The starting design is a 75-residue minibinder with three helices, set against the calpain clp-1 from Rhabditida.

Target sequence: MEICNLGPDVMDEIRQMTGVSVEEAGYKRWNARTHLGVWSGESAGGCRNYLNTFANNPQFGIEISGPDPEDADGLCTVIIAVLQKNRRELKPKGLDNLAIGFAVYEVDNIYGHLDRNFFATSKSIARSAAFINLREVTGRFRLPPGSYVIVPSTFEPGEEGEFMLRVFTNVTISSE

Starting design: MSDELAQRLFDAMIAFVKENPEKFKDEELLDQAKIAAVAFYFAAPPPKEGESDEEYIQRNLKLLEKLLRRRGIMQ

Helix 2 lies across the middle of the site. Its I35, V38, Y41 and F42 cover a largely hydrophobic surface around target W30, I79 and F168, while its E27, D31 and K34 pair with target charges. Helix 1 gathers around target R140, and helix 3 leans against the target helix bearing E13, I14 and M17. All structures and effects on binding described here come from prediction, not from laboratory tests. Each trial modifies the template, meaning the best design so far, and substitutions always refer to the binder.

Once F42Y/P46G is introduced in trial 1, the predicted interaction stays about the same. Y42 keeps the phenylalanine's place among target W30, T77, I79 and F168, and adds hydrogen bonds to the backbone of T77 and F168. These may only repay the cost of taking a hydroxyl out of water. G46 gives up a marginal loop contact with target K28. The template is unchanged.

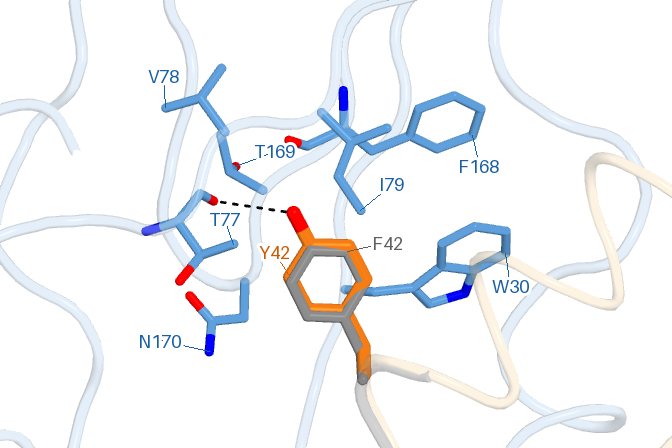
F42Y beside target W30, T77, I79 and F168, with the old side chain gray, the new one orange and target residues blue. These views use one predicted model apiece and draw its polar contacts as dashes; the description keeps to bonds found in a majority of the models.

Trial 2 tests Q32L/F42S: a probable severe impairment. The model finds no reliable placement for the binder, so the new contacts cannot be read. Q32 only grazes target L6, whereas F42 fills a broad hydrophobic site that serine is too small to cover. Losing the ring is the likelier cause, though it is not tested alone.

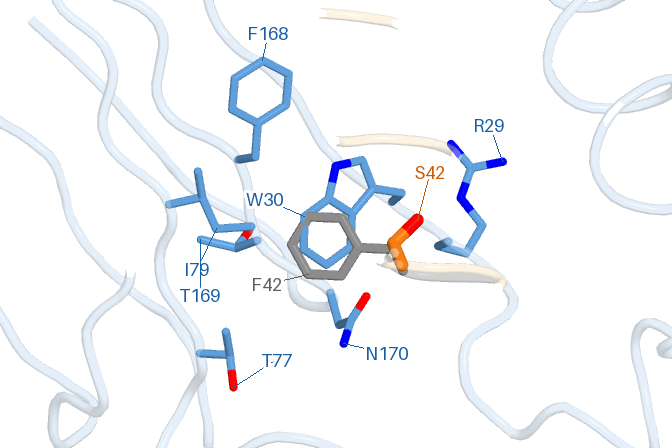
F42S with target W30, T77, I79 and F168.

In trial 3, mutant A6V/Q7M has greatly diminished predicted binding, again without a trustworthy bound structure. In the template, helix 1 approaches target R140 with A6 at the fringe and Q7 forming a hydrogen bond. Methionine cannot replace that bond, and branched valine suits a helix less well than alanine. Either could contribute.

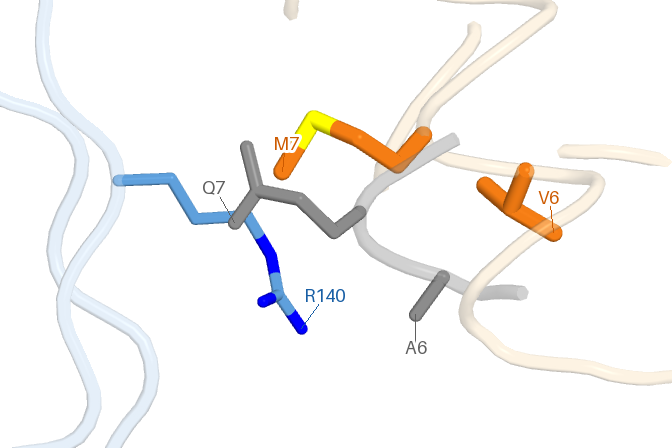
Q7M and A6V next to target R140.

Trial 4, V38W/F42N, is probably a far worse binder, and its position on the target is unresolved. V38 normally sits against target I79 and F168, where tryptophan may be too bulky. Asparagine meanwhile puts a small polar group in place of the F42 ring, so crowding and lost hydrophobic contact are both plausible.

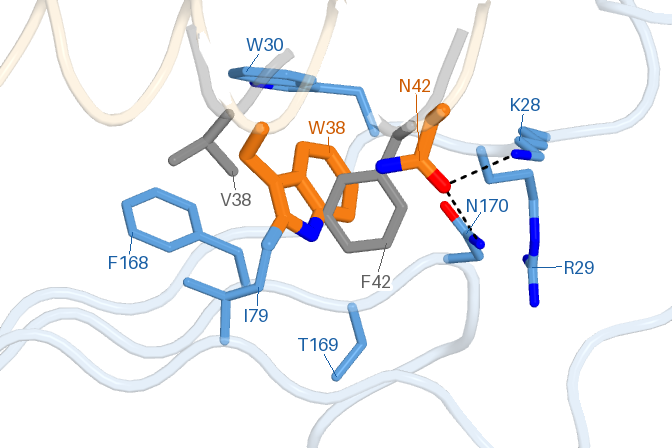
F42N and V38W near target W30, I79 and F168.

F40V/R70M, in trial 5, likely makes the binder tighter than the template. V40 maintains contact with target I14 using a smaller side chain. On helix 3, R70's salt bridge to target E13 gives way to M70 resting against target M17. Nonpolar contact may be worth more here than an exposed ion pair, but the two substitutions are not separated. Both enter the template.

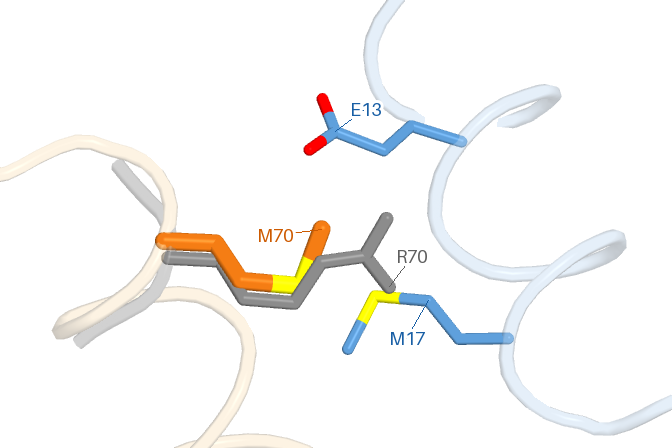
R70M alongside target E13 and M17.

With A6G/A39Y introduced in trial 6, the modelled interaction weakens sharply. G6 remains at the fringe of target R140, although glycine may destabilize its helix. Y39 extends beyond the alanine's contact with target W30 to L6, V10 and F168. However, binder I35 loses W30 and F168, and V38 loses W30, suggesting that the large ring displaces its neighbors.

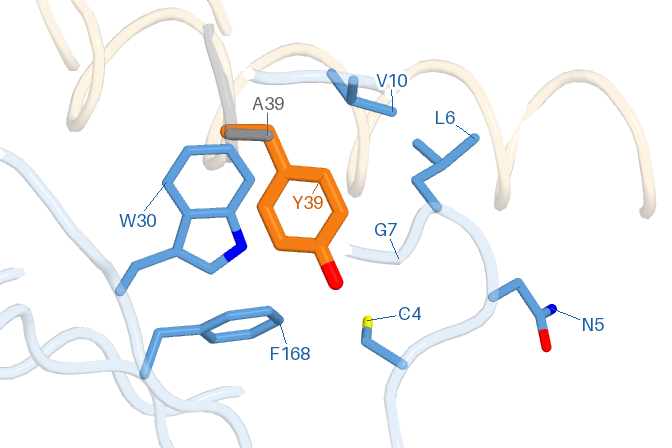
A39Y among target L6, V10, W30 and F168.

Trial 7 tries E27R/I35V on the target: a probable large impairment. E27's salt bridges to target R88 and R135 disappear, and R27 brings a positive charge close to R135. V35 retains only target R166, losing the isoleucine's reach to C4, L6, W30 and F168. Repulsion and a poorly filled site could each hurt helix 2.

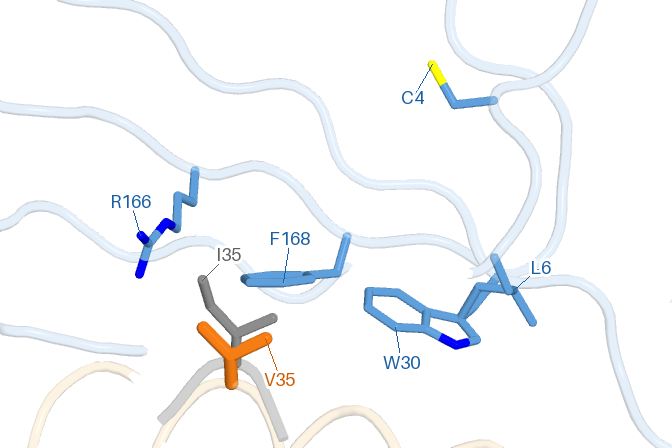
I35V with target C4, L6, W30, R166 and F168.

Mutant L30E/I35E, in trial 8, shows enhanced binding in the prediction. L30 has no consistent partner, but E30 forms salt bridges with target R88 and R135. E35 still lies against target L6, W30 and F168, and now hydrogen-bonds to the backbone of N5 and L6. Glutamate seems suited to this spot because it offers a nonpolar stem with a polar tip. The backbone of binder F24 and D26 also engages target R88, and binder E27 pairs with target K85. The gain belongs to the pair, and both are carried forward.

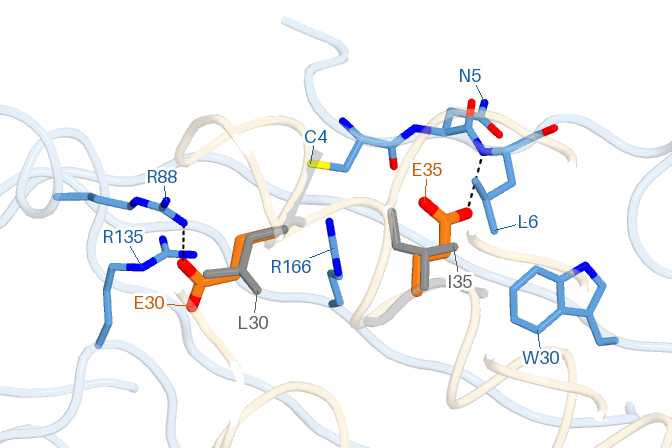
I35E and L30E with target N5, L6, W30, R88, R135 and R166.

Trial 9, P21W/E35L, is probably a worse binder. In the loop after helix 1, P21's backbone hydrogen bond to target R88 is replaced by tryptophan lying against that arginine. L35 touches target C4, L6, R166 and F168, but cannot hydrogen-bond to the N5 and L6 backbone. Both positions trade polar anchoring for nonpolar contact, apparently at a net cost.

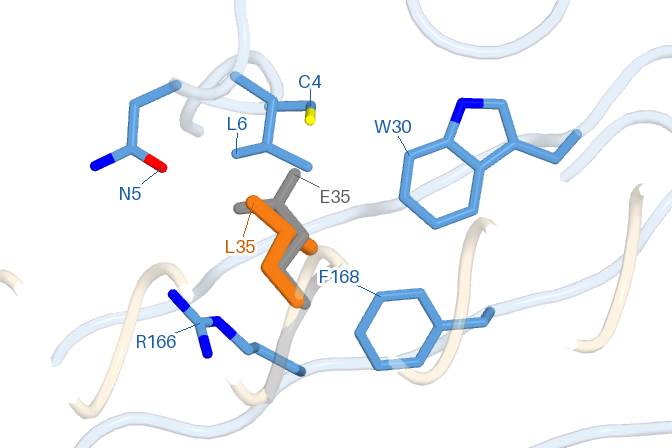
E35L beside target N5, L6, W30, R166 and F168.

In trial 10, D3E/K18R likely yields a tighter binder. Both substitutions preserve charge while extending reach on helix 1. E3 keeps the salt bridge to target R140 and also contacts R142. Where K18 only brushes target L134, R18 settles against it and forms a salt bridge with target E136. Binder Q7 loses some contact with R140. The template takes both substitutions.

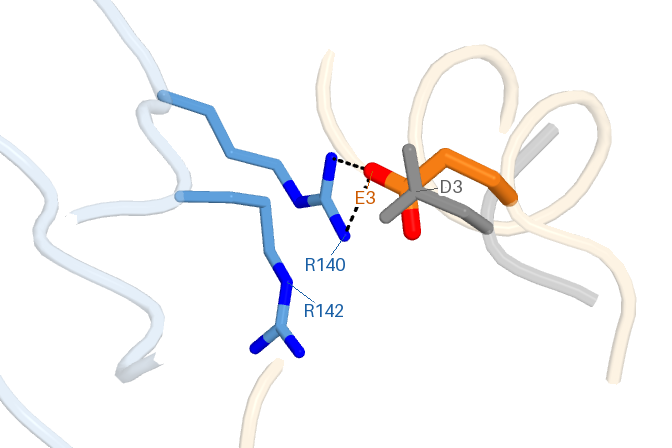
D3E next to target R140 and R142.

After E3D/A6S is introduced in trial 11, the predicted interaction is essentially unaltered. D3 holds the bridge to target R140 but lets go of R142, S6 stays peripheral, and binder Q7 regains its contact with R140. Either acid therefore seems acceptable at position 3. This points to R18 as the main source of the previous gain, provided S6 is not masking a loss. The template keeps E3 and A6.

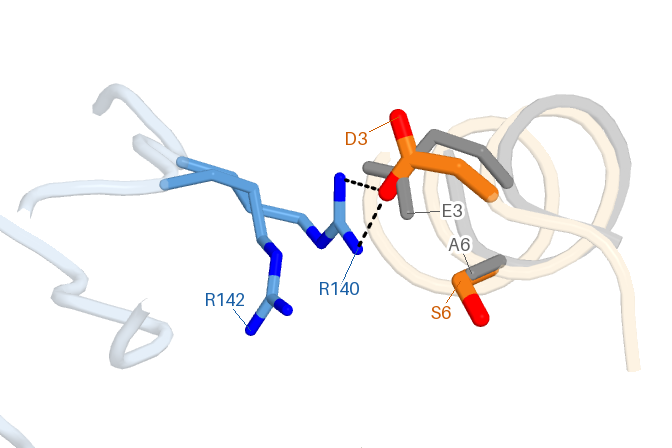
E3D and A6S near target R140 and R142.

Trial 12 applies R18K/E35I: a probable impairment. Both are returns to starting residues. K18 loses the bridge to target E136 and most contact with L134. I35 covers target L6, W30 and F168, but lacks the backbone hydrogen bonds and the salt bridge to target R166 that E35 makes in this template. The binder loop's backbone bonds to target R88 also vanish. The result supports keeping R18 and E35 without ranking them.

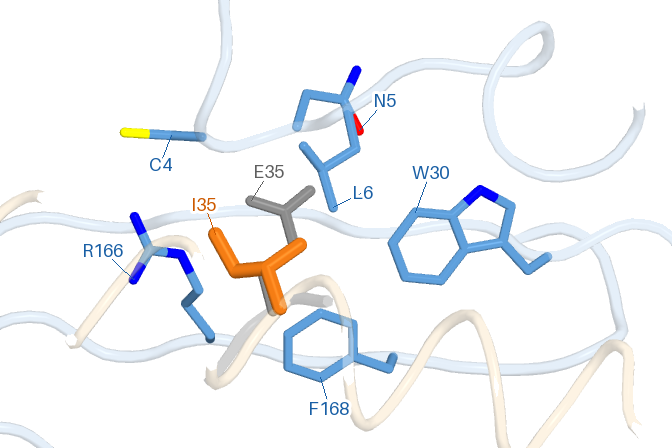
E35I with target N5, L6, W30, R166 and F168.

For mutant A39N/Y41Q, in trial 13, computed binding is greatly diminished. N39 hydrogen-bonds to target W30 and touches L6, but leaves V10. Q41 still reaches target I79, yet loses the tyrosine's contact and hydrogen bond with R140. Elsewhere, binder E35 slips from target N5, and binder K34 comes near the like charge of target R135. Helix 2 appears to seat differently with these polar replacements.

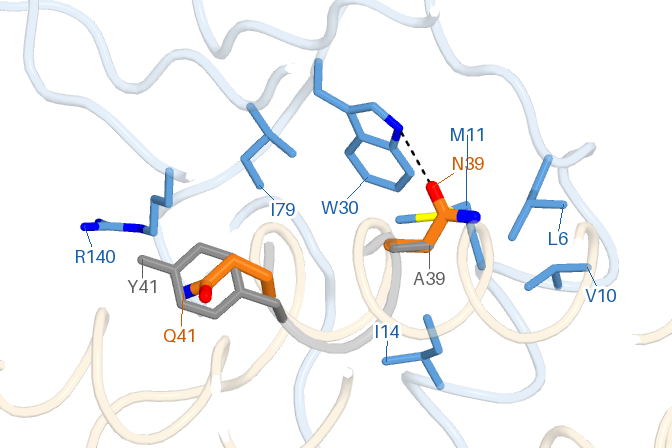
A39N and Y41Q among target L6, V10, W30, I79 and R140.

Trial 14, R18Y/A43M, is probably a much worse binder. Y18 stays against target L134 but has no charge to pair with E136. M43 keeps the alanine's contacts with target M11 and I14 and extends to R15 and W30, while binder E35 loses W30 and F168. As with Y39, added bulk may push helix 2 out of position, although the missing salt bridge could matter too.

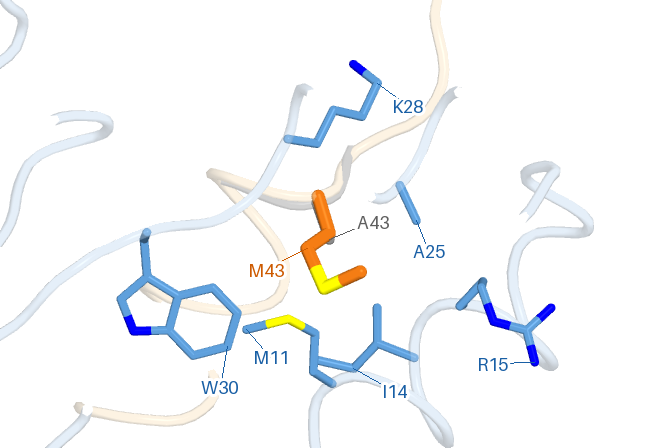
A43M beside target M11, I14, R15 and W30.

E27I/Q32N, in trial 15, likely leaves the binder far looser than the template. E27 forms salt bridges with target K85 and R135 and hydrogen bonds to the backbone of N86, R87 and R88. I27 merely rests against R88 and R135, and the neighboring binder loop loses its bonds to R88. N32 gains a hydrogen bond to target N5, which seems small compensation for that network.

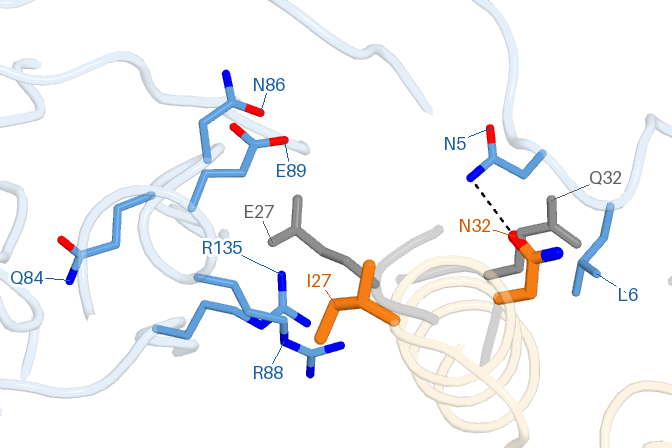
E27I and Q32N with target N5, N86, R88 and R135.

The best design overall is the template from trial 10, carrying D3E/K18R/L30E/I35E/F40V/R70M. It is predicted to bind far better than the start, and its interface is modelled with confidence.

Final design: MSEELAQRLFDAMIAFVRENPEKFKDEELEDQAKEAAVAVYFAAPPPKEGESDEEYIQRNLKLLEKLLRMRGIMQ

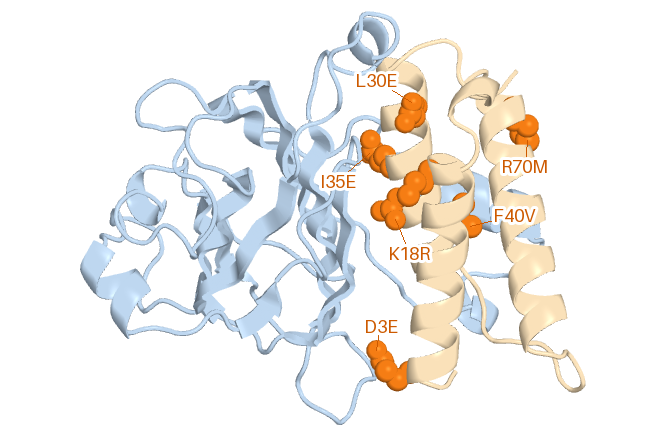
The whole final complex, with the target pale blue, the binder pale orange and side chains that differ from the start as orange spheres.

For this target, the predictions favor a closely fitting hydrophobic center bordered by matched charges, though paired substitutions leave individual contributions uncertain. Over target W30, I79 and F168, the binder does best with phenylalanine or tyrosine at 42, a compact V38, and small alanines at 39 and 43. Y41, Q7 and an acid at 3 serve target R140. Glutamates at 27 and 30 suit the basic patch of target K85, R88 and R135. E35 reaches the target backbone at N5 and L6, and R18 pairs with target E136. V40 and M70 provide nonpolar contact with target I14 and M17.

The same predictions argue against bulk at binder positions 38, 39 and 43, small polar replacements for the rings at 41 and 42, and a positive or nonpolar residue at 27. They also discourage giving up the polar contacts at 7, 18 and 35.